# Designing a minibinder for an HTH arsR-type domain-containing protein

Target: MVTYRTDAAWVALADGTRRAIVERLAHGPSAVGELARDLPISRPAVSQHLKVLKSAGLVRDRAAGTRRVYQLDPAGLQALRTDLDRFWTQALVGYAQTIDEMNEGAP

Starting binder: MKAEDYIEWLKEIKENIAKTFSSPSERLKKILEILEDYIENNPDDSPEAQLFVILLFAEMADLVEEIKKEQ

Backbone model:
Amino acid sequence: MVTYRTDAAWVALADGTRRAIVERLAHGPSAVGELARDLPISRPAVSQHLKVLKSAGLVRDRAAGTRRVYQLDPAGLQALRTDLDRFWTQALVGYAQTIDEMNEGAP
Amino acid sequence: MKAEDYIEWLKEIKENIAKTFSSPSERLKKILEILEDYIENNPDDSPEAQLFVILLFAEMADLVEEIKKEQ
């Protein structure tokens, strides 16, 4: 059994374009061409982003006739959600510190 | 709740925050409040709910980077 590390998945989602692709896939499976039409993203860029998302375990693909259809991978999503529960308190502290630094006028 | 419901809720949160708050720090604080409340009140553990939490958290990380670049 191959287990993907969740840090690769968080790194993949640090990119706003990849988040937009994931949001679109939440509405249902999609081929590269549909994603490129629905998002302001070139077809080669969409293909490259899907490769990163697939390597991180967040999407999977299947053949549907002559097309390759991508969809979210539930196991990858669950792994990330579980990982978040593990460090949630530290994440809250880090974000609160960022907010406090801004409110205190820190450069 | 179905995926469509959670994605619509995410969209509403992002739109409301963008309309209501002009500063990234206020937006970050509001998203943090929403996410903290959701997580701590025994959220639905469906894949759709998991994605909602994941994407909101990733959105906060993006805001933090935006704030750091402006300083």

All structures and binding effects here are computed, not measured in a laboratory.

## The binder's edges and the target's Trp88 region

Problem. Binder glutamine 71, in a loop, has no lasting target contact. Is its mutation to glutamate predicted to bind better, worse or the same as the incumbent, the best design so far?

Solution. About the same, so the incumbent stays. Glutamate also finds no partner, and its charge probably matters little here.

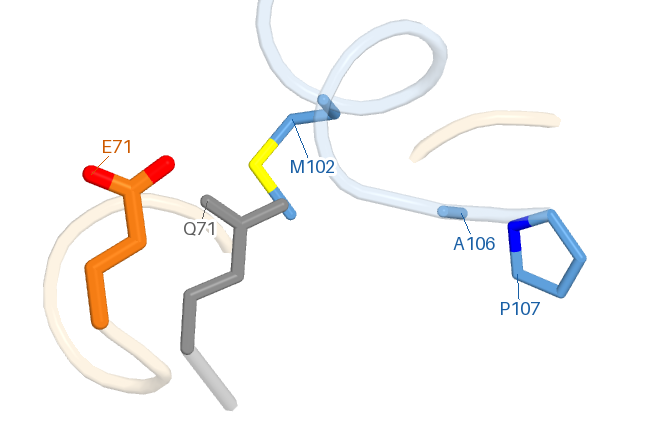
Glutamine 71 to glutamate near target Met102, Ala106 and Pro107, with the old side chain gray, the new orange and target residues blue. Dashes in these pictures mark polar contacts in a single prediction; the description keeps to bonds found in a majority of the models.

Problem. Binder Phe57, in helix 3, rests against target Trp10, Leu84, Phe87, Trp88 and Ala91. Would phenylalanine 57 to methionine be a predicted upgrade?

Solution. No, a downgrade. Methionine keeps Trp10, Leu84 and Trp88 but loses Phe87 and Ala91. A flexible chain probably covers this surface less well than a ring.

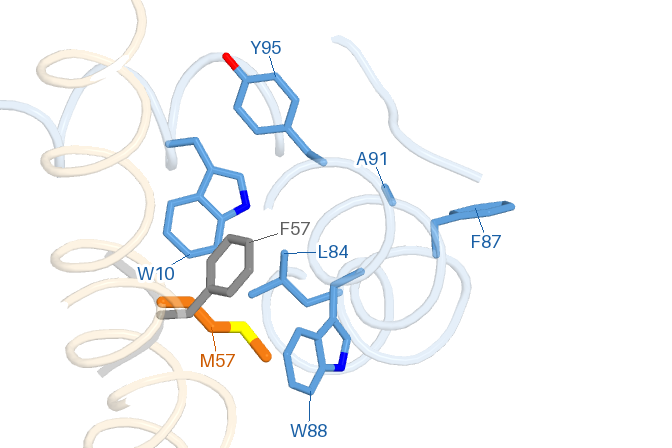
Phenylalanine 57 to methionine near target Trp10, Leu84, Phe87 and Trp88.

Problem. Binder Ser25, in helix 2, touches target Met102. Would serine 25 to asparagine be expected to outcompete the incumbent?

Solution. Plausibly not; they look evenly matched. Asparagine only grazes target Asn103, suggesting that neither small polar residue contributes much.

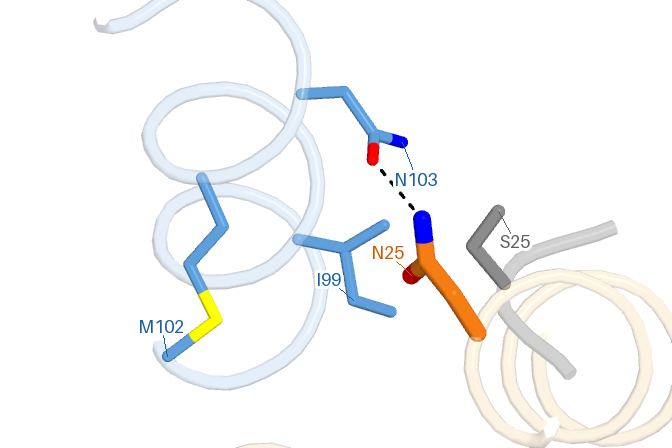
Serine 25 to asparagine near target Met102 and Asn103.

Problem. In helix 1, binder Glu4 hydrogen-bonds to target His27, and Ile7 meets Ala26 and His27; in helix 2, Leu35 meets target Trp88. Do glutamate 4 to glutamine, isoleucine 7 to phenylalanine and leucine 35 to isoleucine together compromise predicted recognition?

Solution. Yes, it suffers. Phe7 adds target Glu23 and Ile35 keeps Trp88, but Gln4 loses the hydrogen bond, and contacts with target Leu92 and Tyr95 lapse elsewhere. No single mutation can be blamed.

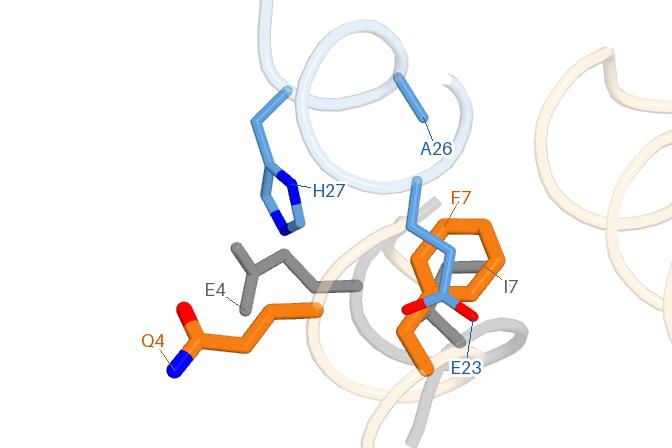
Isoleucine 7 to phenylalanine and glutamate 4 to glutamine near target Glu23, Ala26 and His27.

Problem. Binder Leu28, in helix 2, brushes target Tyr95. Would the binder be expected to bind better or worse after leucine 28 to histidine?

Solution. Neither; it should be similar. Histidine makes no stable contact, and helix 2 loses packing elsewhere, so this edge seems to carry little weight.

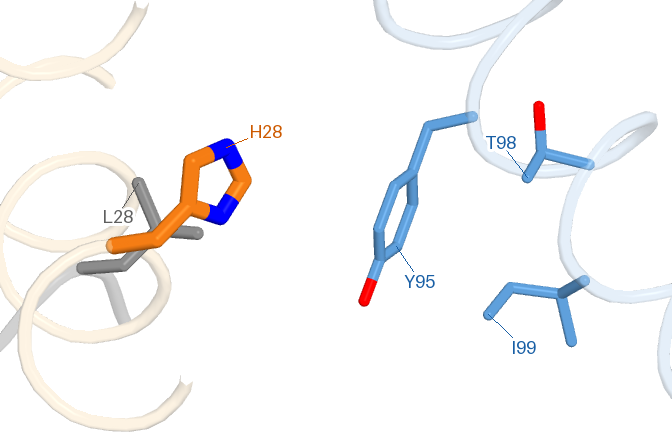
Leucine 28 to histidine near target Tyr95, Thr98 and Ile99.

Problem. Binder Phe57 still lies against the target's nonpolar patch around Leu84 and Trp88. Is phenylalanine 57 to tyrosine predicted to be better, worse or the same?

Solution. Better, and it becomes the incumbent. Tyrosine gives up target Phe87 and Ala91 but keeps Trp10, Leu84 and Trp88 and hydrogen-bonds to Asp85. Unlike methionine, it offers a ring with a polar tip, which likely explains the gain, though contacts also shift elsewhere.

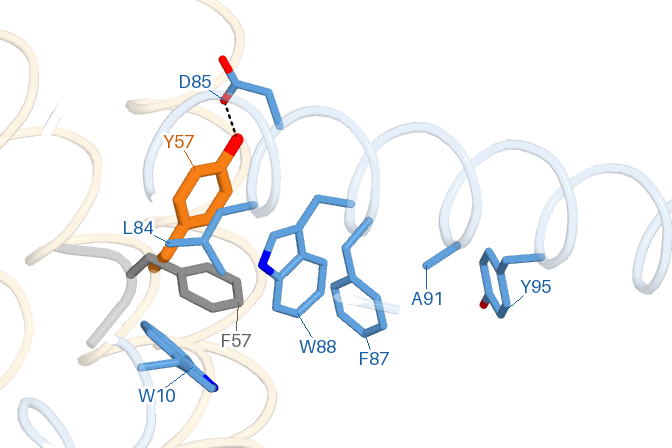
Phenylalanine 57 to tyrosine near target Trp10, Leu84, Asp85 and Trp88.

## Around the target's Arg81, Arg19 and Asp85

Problem. Binder Gln50, in helix 3, hydrogen-bonds to target Gln78 and Arg81. Suppose we mutate glutamine 50 to aspartate: is that a predicted upgrade?

Solution. Yes, and it is carried forward. Aspartate forms a salt bridge with Arg81 and touches target Leu77. Pairing opposite charges probably outweighs losing the Gln78 bond.

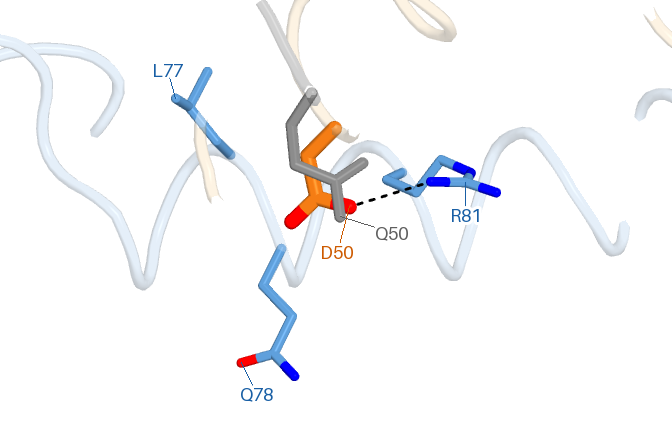
Glutamine 50 to aspartate near target Leu77, Gln78 and Arg81.

Problem. Binder Leu55, in helix 3, nestles against target Arg19 and Glu23. Would leucine 55 to histidine outcompete the incumbent in the predictions?

Solution. No, it would plausibly lose by a wide margin. Histidine only skims target Arg19 and Val22. Charged side chains have nonpolar stems, which leucine probably fits better than a polar ring does.

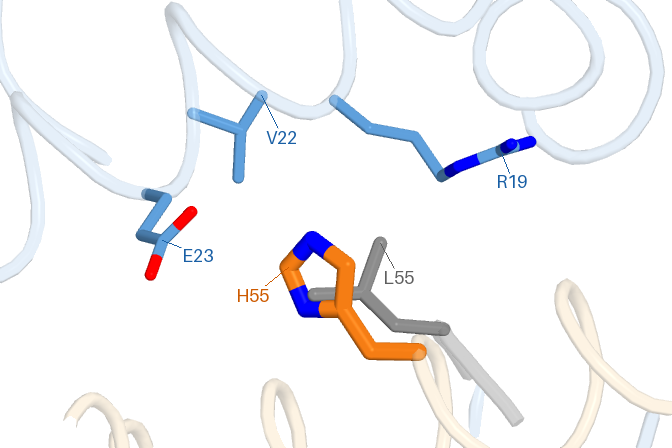
Leucine 55 to histidine near target Arg19, Val22 and Glu23.

Problem. Binder Glu4 touches target His27; in helix 3, Pro47 touches target Pro74 and Asp62 forms a salt bridge with Arg19. Do glutamate 4 to tyrosine, proline 47 to valine and aspartate 62 to tryptophan compromise modelled recognition?

Solution. Yes, it declines. Val47 adds target Leu72, but Tyr4 loses His27 and Trp62 merely leans on Arg19. The missing salt bridge is a plausible cause, though it is not isolated.

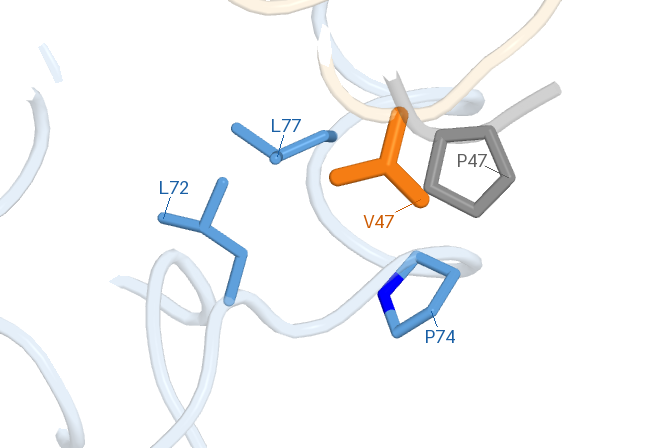
Proline 47 to valine near target Leu72, Pro74 and Leu77.

Problem. Binder Ile39 (helix 2) grazes target Arg81 and Asp85, Ala49 (helix 3) grazes Arg81, and Tyr57 bonds to Asp85. Is predicted binding better or worse after isoleucine 39 to leucine, alanine 49 to serine and tyrosine 57 to glutamate?

Solution. Worse, apparently. Leu39 and Ser49 remain marginal. Glu57 hydrogen-bonds to target Thr89 but forfeits the ring's packing and puts negative charge beside Asp85, making it the likeliest culprit.

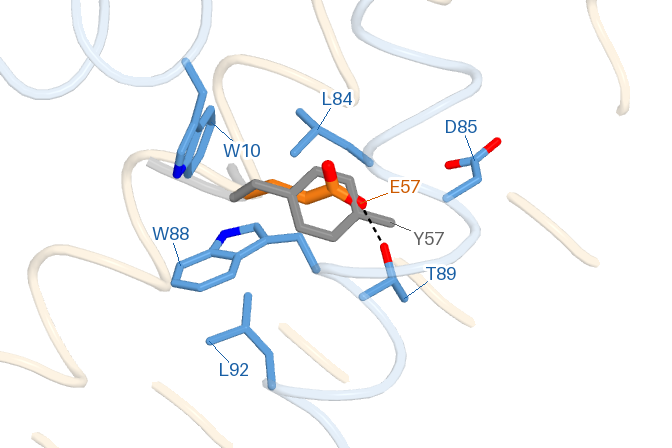
Tyrosine 57 to glutamate near target Leu84, Asp85, Trp88 and Thr89.

## Helix 3 along the target's nonpolar surface

Problem. Binder Ile54 sits among target Leu77, Leu80, Arg81 and Leu84. Is isoleucine 54 to leucine computed to be better, worse or the same?

Solution. Worse. Leucine trades Leu84 for target Leu13. Both side chains are equally large, so shape may matter.

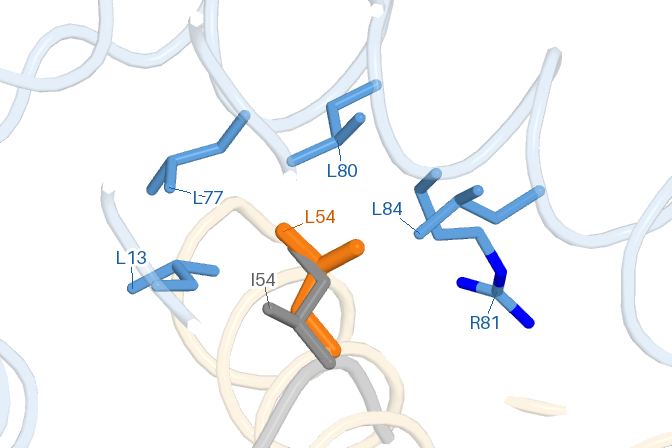
Isoleucine 54 to leucine near target Leu13, Leu77, Leu80 and Leu84.

Problem. Binder Ala61 touches target Trp10. Would alanine 61 to isoleucine upgrade predicted binding?

Solution. No, it is a downgrade. Isoleucine adds target Trp88, but binder Tyr57 loses Trp10. The extra bulk may crowd the interface.

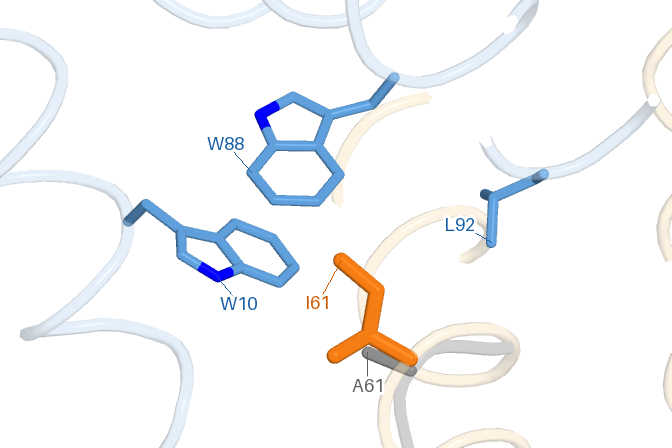
Alanine 61 to isoleucine near target Trp10 and Trp88.

Problem. Binder Lys29, in helix 2, forms a salt bridge with target Asp100; Ala58 touches target Trp10 and Arg19, and Ala61 touches Trp10. Would a mutant combining lysine 29 to alanine, alanine 58 to methionine and alanine 61 to glycine be expected to outcompete the incumbent?

Solution. Yes, plausibly, and all three mutations are kept. Ala29 loses contact and Gly61 just brushes target Trp88, while Met58 reaches Leu13, Arg19 and Leu84. Binder Glu59 gains a salt bridge with Arg19. Methionine may fill spare room, but credit belongs to the set. Tyr57 loses Trp10 here too, so that loss alone need not be costly.

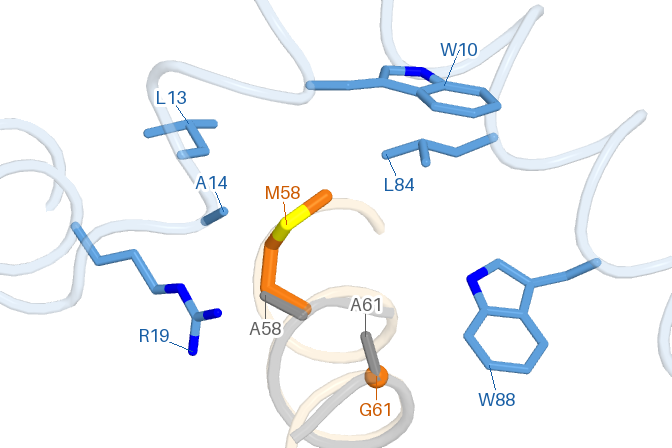
Alanine 58 to methionine and alanine 61 to glycine near target Trp10, Leu13, Arg19, Leu84 and Trp88.

Problem. Binder Met60 lies against target Trp88. Does methionine 60 to lysine compromise predicted recognition?

Solution. Yes, severely. Lysine holds no contact, binder Val64 loses Trp88, and the Glu59 salt bridge disappears. A charged tip probably prefers water to this nonpolar surface.

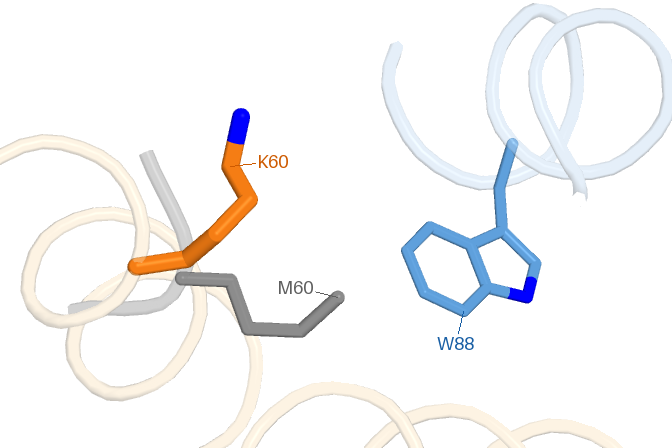
Methionine 60 to lysine near target Trp88.

Problem. With Met58 present, binder Ile54 still meets target Leu77, Leu80, Arg81 and Leu84. Is modelled binding now better or worse after isoleucine 54 to leucine?

Solution. Worse again. Leucine keeps all those partners, so contacts do not explain the result. Isoleucine's branching near the backbone may simply fit better.

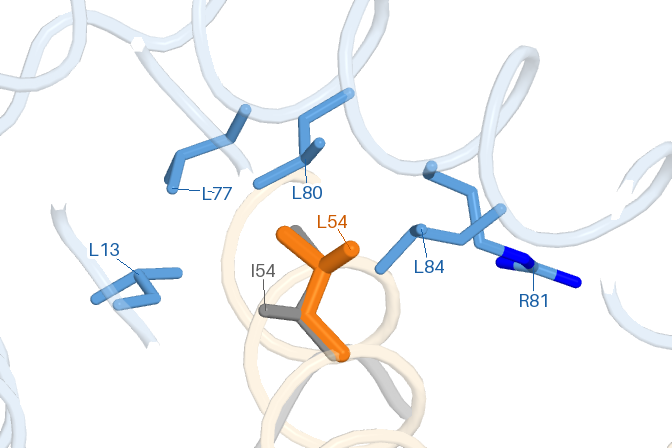
Isoleucine 54 to leucine near target Leu77, Leu80, Arg81 and Leu84.

Problem. Binder Pro47 touches target Pro74. Is proline 47 to isoleucine predicted to be better, worse or the same?

Solution. About the same, so proline stays. Isoleucine also touches Pro74, suggesting that either nonpolar residue serves.

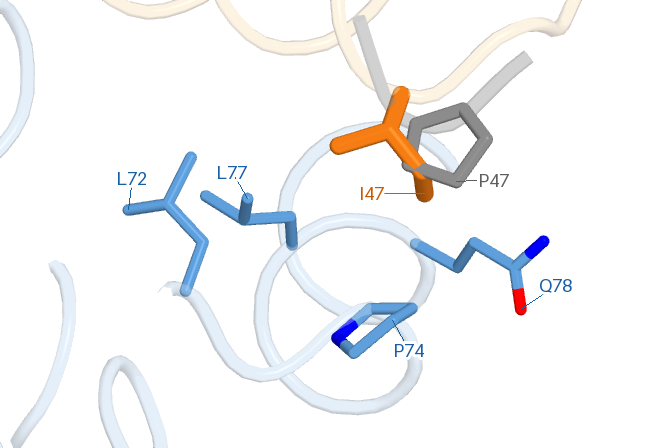
Proline 47 to isoleucine near target Leu72, Pro74 and Leu77.

## What the target wants

The best design carries Ala29, Asp50, Tyr57, Met58 and Gly61. It is predicted to bind far better than the start, with a confidently modelled interface.

Final binder: MKAEDYIEWLKEIKENIAKTFSSPSERLAKILEILEDYIENNPDDSPEADLFVILLYMEMGDLVEEIKKEQ

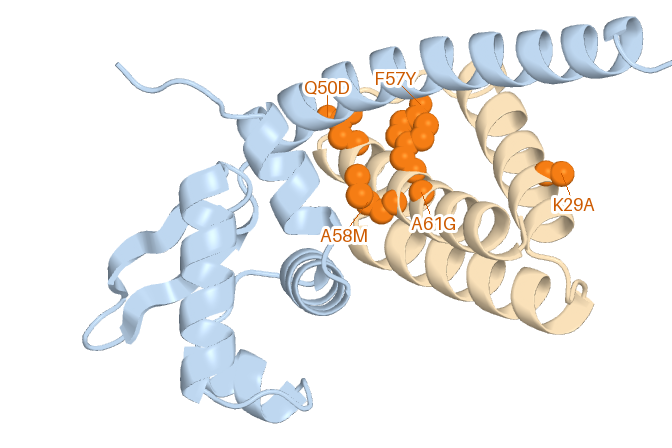
The final complex, with the target pale blue, the binder pale orange and side chains that differ from the start as orange spheres.

The predictions favor an interface carried by binder helix 3. Its nonpolar core is Ile54 among the target's leucines, Leu55 against target Arg19 and Glu23, and Met60 on target Trp88. Position 57 does best with tyrosine, which packs while bonding to target Asp85. Methionine at 58 and glycine at 61 are favored as part of a set.

Acidic binder residues suit the target's arginines: Asp50 for Arg81, and Glu59 and Asp62 for Arg19. Binder positions 25, 28, 47 and 71 tolerate the single mutations tried.

The predictions argue against histidine at 55 and lysine at 60 above all, and also against leucine at 54, methionine at 57, bulk at 61 and, less certainly, negative charge beside target Asp85.